A phenylalanine at the end of a helix is the landmark of this site on glutamate--tRNA ligase from Alphaproteobacteria. Leucines, isoleucines and alanines run along the helix before it, and acidic residues dot the loop after it.

The target sequence, possibly one domain of the enzyme, is: MPSLKERAKTLIELIDSAYYIFADRPLEIEPKAAALLTPENRELIGRLRAALETVTDWTAQTTEAAMRAFADQNGLKLGAVAQPLRAALTGRTTSPGIFDVLAVLGRQECLARLGDQIPA

The starting design, a 70-residue minibinder with three helices, is: SGIDKLIRLARMLLASNDPEEIIRILEEMLKNIEKMEKGPGLSPEVIRNLRRAKRIVKKLLRRFRRRAAQ

Structure prediction before any mutation:
């Protein structure tokens, strides 16, 4: 039987999922996630958003393929792209698999949340 | 067990597409979180997680209640 500590972690993971699934824009971004949204990473998010705009069949698989291609084209490890993406989409530093998050939120909402992090 | 009930309610919340049901689940979650906070024997980590959960539940509840009133 999972410990009380483990069960409390399970609860907060479910509650965090409920937040980013149901929340309106602009998303609340917790301090650790906000720290990842540096000027450099916001610029990267802008370029990633443009690449994701070319994806028409929006699934976990197609968005993963687009993100891997983007990372390769920019000489980046996938994690370096995924980390600021997760912060922008969920307001957190941890989440379910990022490609499942992309699929659950859908194309329009994902692109809009990424747009919210692109500075003027 | 308070945590187990909250986990079940959270899973029901994520599976629901009915705004009225979502409100009822959120209200039950809030009641149970507040009951657990008043109880003894919780570690600081569990208390912090419950406080975070309460903040999020209150925010979502206010949002869904506002939509229901429109």
């Amino acid at each position: 039987m999972p410990s009380l500590k483990e069960r409390a972690k399970t609860l907060i993971e479910l509650i965090d999922s409920a937040y980013y699934i149901f929340a309106d824009r602009p998303l609340e971004i917790e301090p650790k996630a906000a720290a990842l949204l540096t000027p450099e990473n916001r610029e990267l998010i802008g370029r990633l958003r443009a690449a994701l705009e070319t994806v028409t069949d929006w699934t976990a698989q197609t968005t993963e393929a687009a993100m891997r291609a983007f990372a390769d084209q920019n000489g980046l490890k996938l994690g370096a792209v995924a980390q600021p993406l997760r912060a922008a989409l969920t307001g957190r530093t941890t989440s379910p698999g990022i490609f499942d998050v992309l699929a659950v939120l859908g194309r329009q909402e994902c692109l809009a949340r990424l747009g919210d992090q692109i500075p003027a | 067990s308070g945590i187990d009930k909250l986990i079940r309610l959270a899973r029901m919340l994520l599976a629901s597409n009915d705004p009225e049901e979502i409100i009822r689940i959120l209200e039950e979650m809030l009641k149970n979180i507040e009951k657990m906070e008043k109880g003894p024997g919780l570690s600081p980590e569990v208390i912090r997680n419950l406080r975070r959960a309460k903040r999020i539940v209150k925010k979502l509840l206010r949002r869904f209640r506002r939509r229901a009133a429109q």

All structures here are modelled, so every effect on binding is an estimate that no experiment has checked. Each round mutates the parent, meaning the best binder so far, and compares the variant with it.

## Round 1: Position 49

Problem: What does changing Asn49 to Asp, in binder helix 3, do?

Solution: The mutation is predicted to be neutral, and the parent stays. Both side chains rest against target Ile12. Their shapes are nearly the same, and the added charge finds no partner.

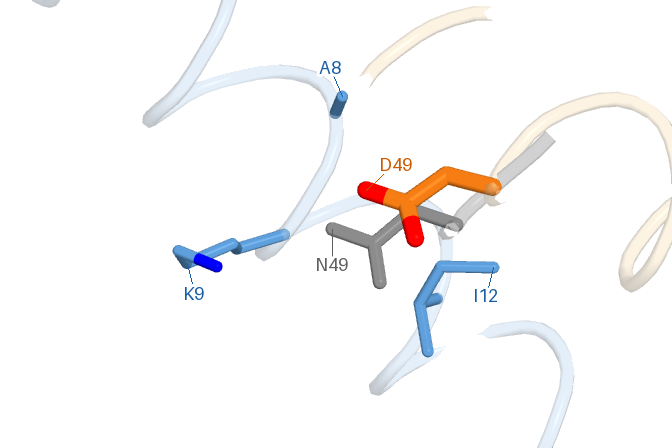
Asn49 to Asp near target Ala8, Lys9 and Ile12, with the old side chain gray, the new one orange and target residues blue. Throughout, dashed lines are the polar contacts of just the one model drawn; the text follows the consensus of the predictions, so the two can differ.

## Round 2: Positions 22, 56 and 57

Problem: How does the binder fare with Ile22 to Arg in helix 2, plus Ile56 to Leu and Val57 to Leu in helix 3?

Solution: The variant scores above the parent and replaces it. Arg22 keeps the contact with target Phe22, and Leu56 keeps those with target Ile15 and Tyr19. Leu57 settles against target Ile15, which the shorter valine only grazed, while binder Ala53 loses its hold there. Better hydrophobic cover of Ile15 may help, but no single mutation can take the credit.

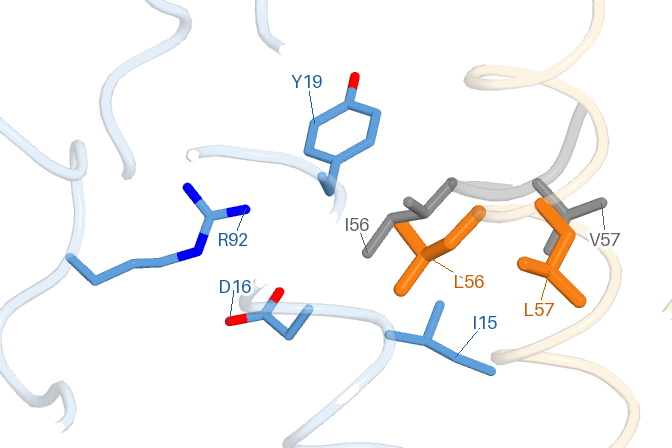
Ile56 to Leu and Val57 to Leu near target Ile15, Asp16 and Tyr19.

## Round 3: Position 63

Problem: What follows from Arg63 to Ile in helix 3?

Solution: The modelled interaction gets stronger, and Ile63 is carried forward. Arginine lay against target Ala23 and Asp24, with a salt bridge to Asp24 and a hydrogen bond to the target's Tyr19 backbone. Isoleucine merely brushes target Phe22, Ala23 and Asp24. Binder Arg52 gains a salt bridge to target Glu30, but the contacts do not readily explain the improvement.

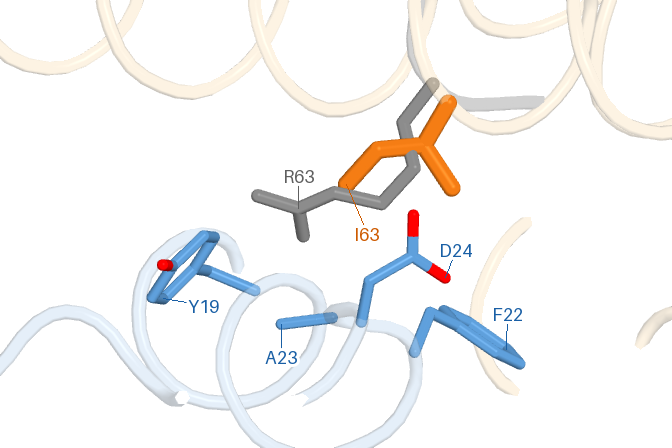
Arg63 to Ile near target Tyr19, Phe22, Ala23 and Asp24.

## Round 4: Positions 3, 14 and 60

Problem: What happens with Ile3 to Tyr and Leu14 to Val in helix 1, together with Leu60 to Phe in helix 3?

Solution: The variant ranks far worse and is dropped. It has no reliable placement on the target. In the parent, Ile3 meets target Leu4, Arg7 and Ala8; binder Leu14 meets target Leu14, Ser17 and Ala18; and Leu60 meets target Ala18 and Tyr19. Reshaping all these nonpolar side chains at once probably spoils the fit.

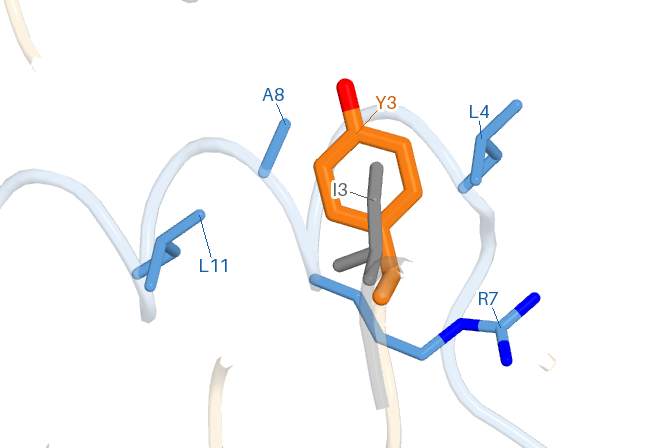
Ile3 to Tyr, laid onto the parent's pose, near target Leu4, Arg7, Ala8 and Leu11.

## Round 5: Positions 6, 13 and 63

Problem: What is the effect of Leu6 to Tyr and Leu13 to Ile in helix 1, combined with Ile63 to Phe?

Solution: The set is predicted to be strongly deleterious, so the parent stands. No dependable complex emerges. The parent's Leu6 sits against target Leu11, while its Leu13 and Ile63 only skim the region around target Phe22. The new rings may be too bulky, though the cause cannot be isolated.

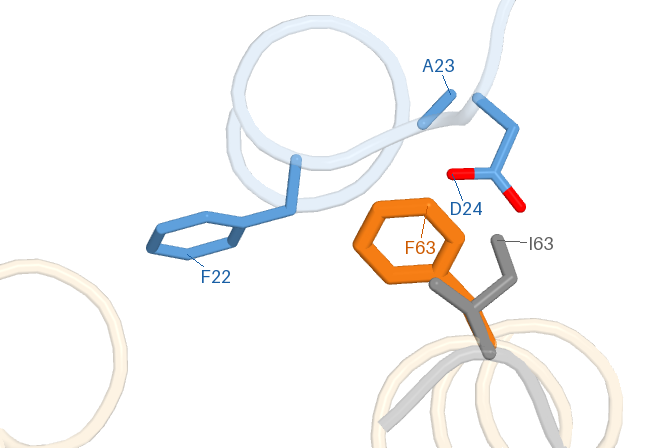
Ile63 to Phe, laid onto the parent's pose, near target Phe22, Ala23 and Asp24.

## Round 6: Position 53

Problem: How does Ala53 to Ser, in helix 3, compare with the parent?

Solution: It is predicted to be beneficial and becomes the new parent. Alanine made only glancing contact with target Ile12 and Ile15, whereas serine fits against Ile15. Binder Leu60 now reaches target Phe22, although binder Glu45 loses its salt bridge to target Lys5. The slightly larger side chain may seat the helix better.

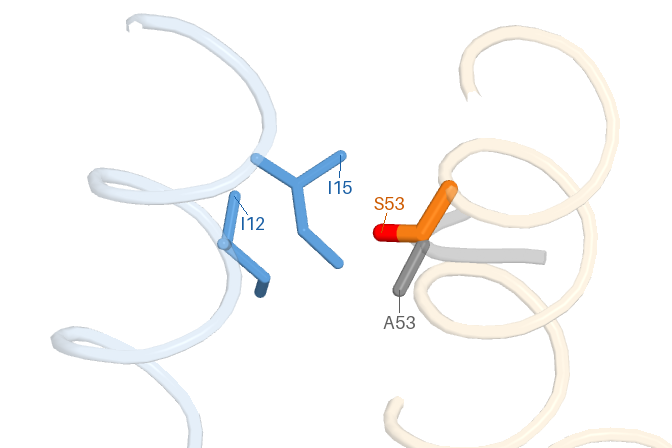
Ala53 to Ser near target Ile12 and Ile15.

## Round 7: Position 63

Problem: What does Ile63 to Tyr do on its own?

Solution: The modelled interaction gets much weaker, and isoleucine stays. In this parent, Ile63 lies against target Ala23 and Asp24, but tyrosine touches only Asp24. Binder Arg67 also loses its bonds to target Phe22 and Asp24. A rigid ring may fit poorly beside this loop, which would agree with the variant carrying Phe63.

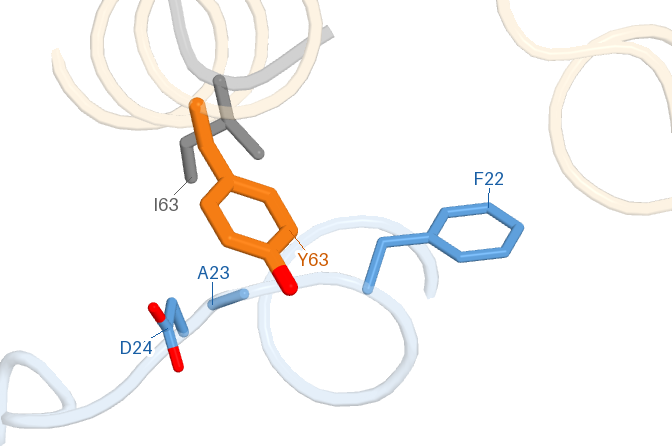
Ile63 to Tyr near target Phe22, Ala23 and Asp24.

## Round 8: Position 22

Problem: How does the binder respond to Arg22 to Ser?

Solution: The variant scores far below the parent and is discarded. The model can no longer place it with any certainty. Arginine, like the original isoleucine, has enough hydrocarbon to lean on target Phe22, and serine is probably too short and polar to do so.

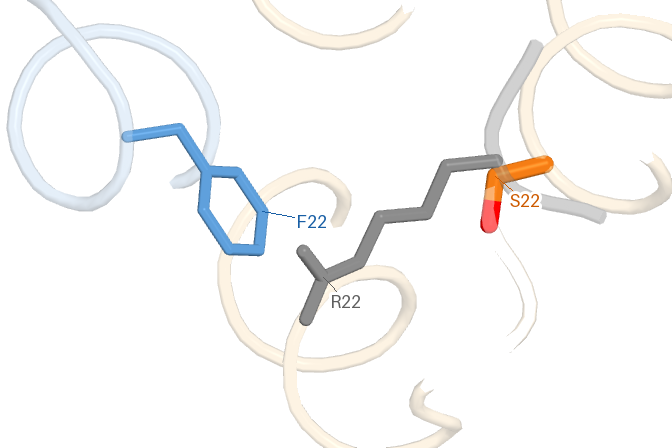
Arg22 to Ser, laid onto the parent's pose, near target Phe22.

## Round 9: Position 67

Problem: What comes of Arg67 to Trp, near the end of helix 3?

Solution: It ranks far worse, leaving the parent in place. Arginine forms a hydrogen bond to the target's Phe22 backbone and a salt bridge to target Asp24. Tryptophan instead lies against target Phe22 and Glu109. Further away, binder Arg52 parts from target Glu30 and binder Ser53 from target Ile15, suggesting that the large ring shifts the whole binder.

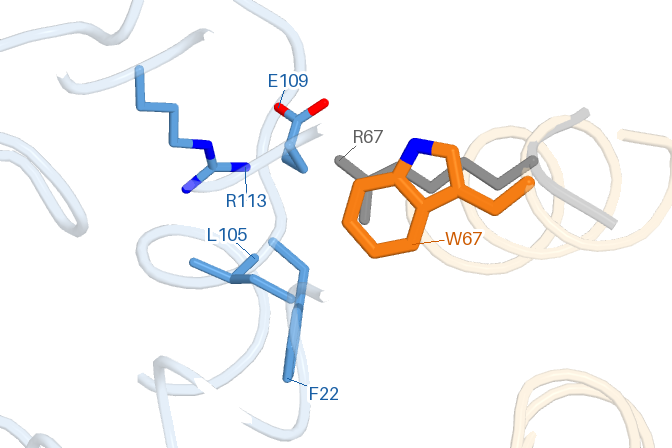
Arg67 to Trp, with the parent laid onto the new pose, near target Phe22, Leu105, Glu109 and Arg113.

## Round 10: Positions 14, 29 and 60

Problem: Where do Leu14 to Ile, Met29 to Trp and Leu60 to Arg, one in each helix, leave the design?

Solution: Together they are predicted to be highly deleterious and are not kept. The variant finds no convincing pose. The parent's Leu14 covers target Ser17 and Ala18, its Met29 meets target Ile15, and its Leu60 spans target Ala18, Tyr19 and Phe22. Crowding near Ile15 or a charge on this largely nonpolar patch could each be responsible.

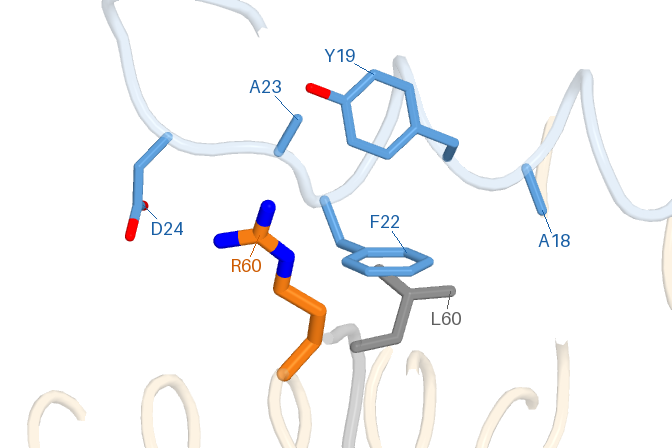
Leu60 to Arg near target Ala18, Tyr19, Phe22, Ala23 and Asp24.

## Round 11: Positions 3, 57 and 60

Problem: What results from Ile3 to Met, Leu57 to Thr and Leu60 to Ile?

Solution: The modelled interaction weakens, and the parent is retained. Met3 keeps isoleucine's contacts and adds target Leu11. However, Thr57 scarcely reaches target Ile15, Ile60 lets go of target Phe22, and binder Ser53 also leaves Ile15. The losses along helix 3 plausibly outweigh any gain in helix 1.

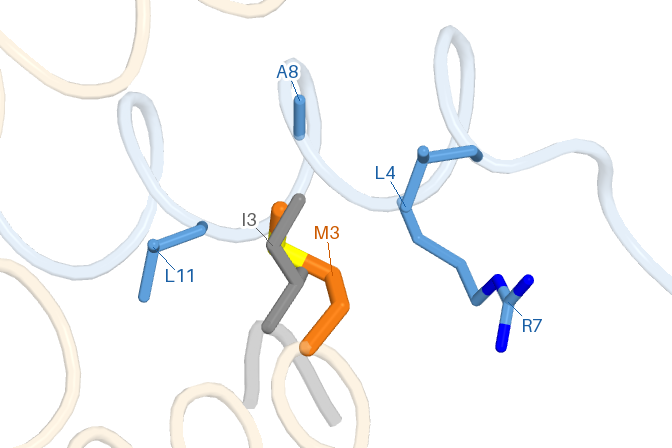
Ile3 to Met near target Leu4, Arg7, Ala8 and Leu11.

## Round 12: Position 3

Problem: How does Ile3 to Glu fare?

Solution: It scores far below the parent, which keeps Ile3. Of isoleucine's partners, target Leu4, Arg7 and Ala8, glutamate retains only Ala8. No salt bridge forms with Arg7 despite the opposite charges, so this spot appears to call for nonpolar packing.

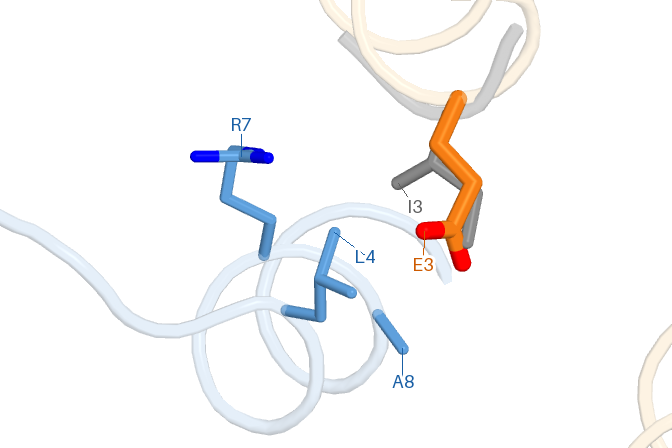
Ile3 to Glu near target Leu4, Arg7 and Ala8.

## Round 13: Positions 3, 57 and 60

Problem: What do Ile3 to Ala, Leu57 to Asp and Leu60 to Gly do together?

Solution: The variant ranks far worse and is set aside. Its position on the target is unresolved. Alanine and glycine remove hydrocarbon that covered target Leu4 and Phe22, and aspartate puts a charge where leucine met target Ile15. Any of these could matter, and glycine may also loosen the helix.

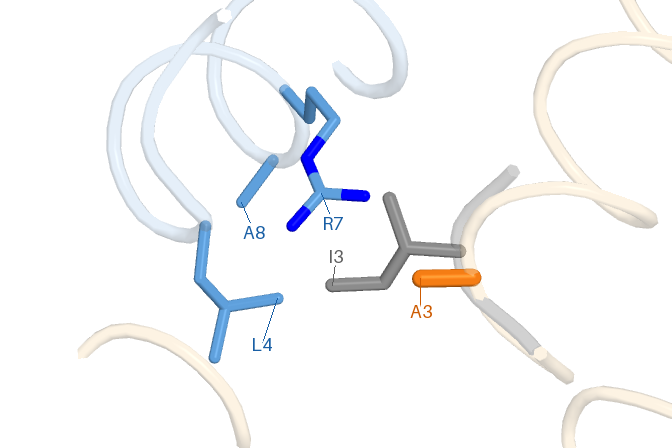
Ile3 to Ala, laid onto the parent's pose, near target Leu4, Arg7 and Ala8.

## Round 14: Position 22

Problem: What is the outcome of Arg22 to Lys in the binder?

Solution: The modelled interaction is about unchanged, and arginine stays. Lysine leans on target Phe22 just as arginine does. Set beside the serine result, this suggests that hydrocarbon reaching the ring matters more than the particular group at the tip.

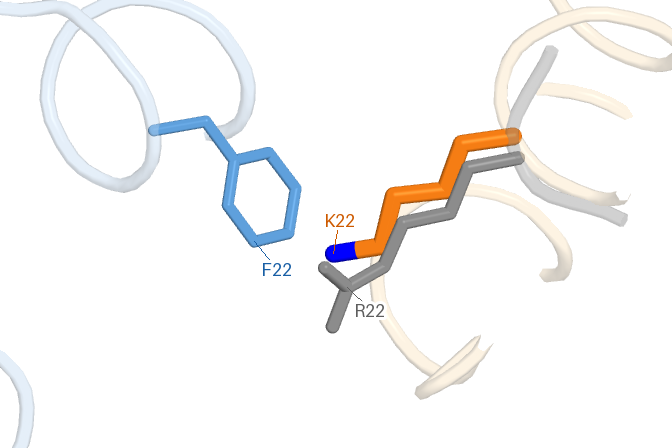
Arg22 to Lys near target Phe22.

## Round 15: Position 4

Problem: How does Asp4 to Tyr, in helix 1, affect the design?

Solution: The mutation is predicted to be deleterious and is not adopted. Both side chains touch target Arg7, but tyrosine offers a hydrogen bond where aspartate made a salt bridge. The lost charge pairing is a likely cost, and binder Ser53 also slips off target Ile15.

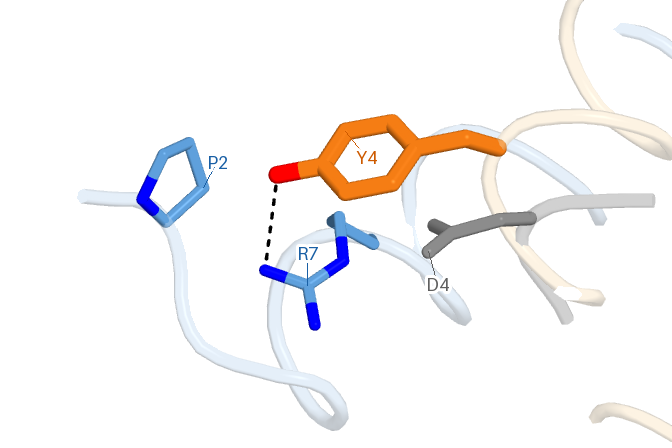
Asp4 to Tyr near target Pro2 and Arg7.

## Round 16: Position 67

Problem: What happens with Arg67 to Thr?

Solution: The variant scores level with the parent, which remains in place. Threonine makes no lasting contact, giving up arginine's bonds to the target's Phe22 backbone and Asp24. Those bonds therefore seem dispensable, and their loss alone is unlikely to explain the results for Tyr63 or Trp67.

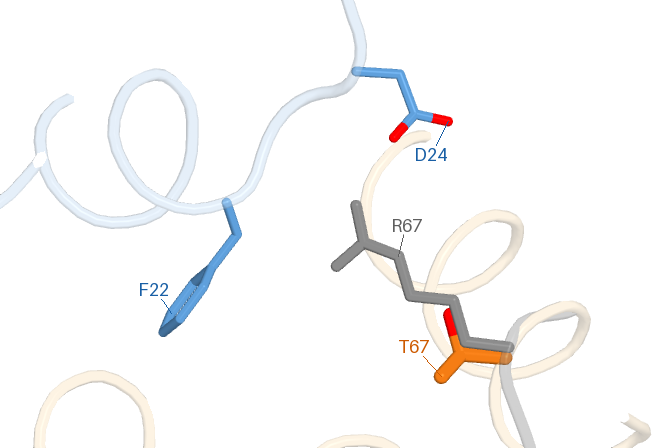
Arg67 to Thr near target Phe22 and Asp24.

## Round 17: Position 14

Problem: What does the binder's Leu14 to Gly do?

Solution: It ranks worse, so leucine is kept. Leucine covers target Ser17 and Ala18, while glycine has no persistent contact. Binder Ser53 and Ile63 lose their contacts too, so the leucine may help steady the wider interface.

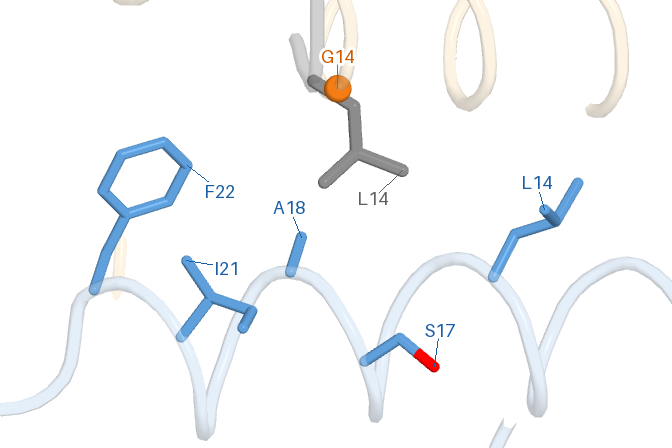
Leu14 to Gly near target Leu14, Ser17, Ala18, Ile21 and Phe22.

## Round 18: Positions 6, 10 and 11

Problem: How do Leu6 to Phe, Ala10 to Met and Arg11 to Lys, all in helix 1, work out?

Solution: The modelled interaction becomes much weaker, and the parent holds. Phe6 adds target Ile15 to its contact with target Leu11, and Met10 reaches beyond target Leu14 to Ile15 and Ala18. Meanwhile Lys11 loses target Leu14, binder Ile3 leaves target Leu4 and Ala8, and binder Asp4 stops packing against target Arg7. The added bulk may lever helix 1 out of position, though no mutation is tested alone.

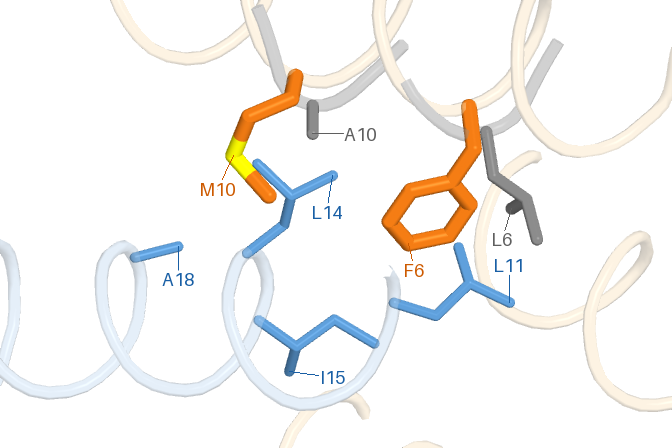
Ala10 to Met and Leu6 to Phe, with the parent laid onto the new pose, near target Leu11, Leu14, Ile15 and Ala18.

## Round 19: Positions 14, 59 and 60

Problem: What follows from Leu14 to Val, Lys59 to Thr and Leu60 to Asn?

Solution: The variant scores far below the parent and is rejected. No trustworthy pose is found. The mutations shorten the side chain over target Ser17 and Ala18, remove the charge that pairs with target Glu28, and put a polar amide by target Phe22. Every variant that replaces Leu60 ranks worse, but each carries other mutations, so its role remains an inference.

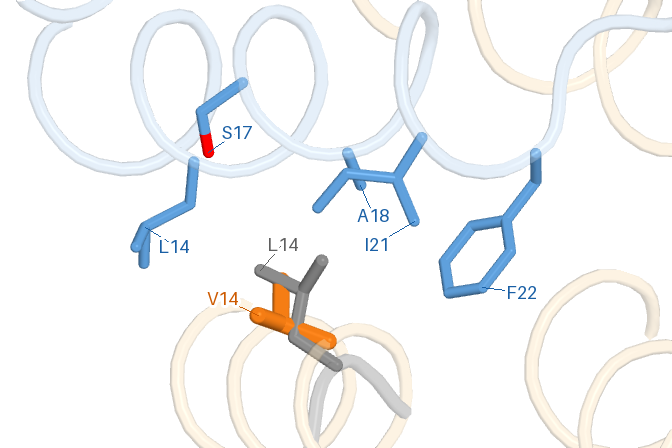
Leu14 to Val near target Leu14, Ser17, Ala18, Ile21 and Phe22.

## What the predictions favor

The best design comes from round 6 and ranks far better than the start, with a confidently modelled interface. It carries Ile22 to Arg, Ala53 to Ser, Ile56 to Leu, Val57 to Leu and Arg63 to Ile.

Its sequence is: SGIDKLIRLARMLLASNDPEERIRILEEMLKNIEKMEKGPGLSPEVIRNLRRSKRLLKKLLRIFRRRAAQ

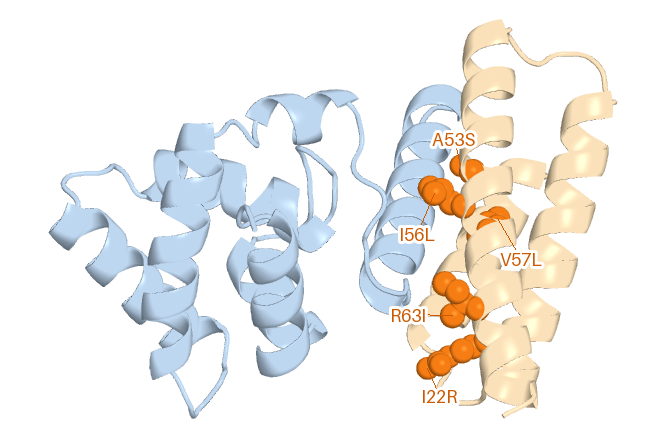
The final complex, with the target pale blue, the binder pale orange and side chains that differ from the start as orange spheres.

The predictions favor close, mostly aliphatic packing along the target helix from Leu4 to Phe22. In the binder, Ile3 covers target Leu4 and Ala8, Leu6 and Ile7 meet target Leu11, and Leu14 covers target Ser17 and Ala18. Target Ile15 is met by binder Met29, Leu57 and a small Ser53, and target Tyr19 by binder Leu56 and Leu60. Target Phe22 is met by binder Leu60 and Phe64, and seems to need a substantial side chain at binder position 22, where Arg and Lys serve about equally.

Charges appear useful selectively. Binder Asp4 opposite target Arg7 is worth keeping. Binder Arg52 and Lys59 pair with target acids but are never tested alone, while salt bridges from binder positions 63 and 67 to target Asp24 seem unnecessary, and Ile is preferred at 63.

The predictions disfavor Glu at binder position 3, Gly at 14, Ser at 22, and aromatic rings at 4, 63 and 67. Less certainly, they also disfavor added bulk at binder positions 6 and 10 and replacements for the leucines at 57 and 60.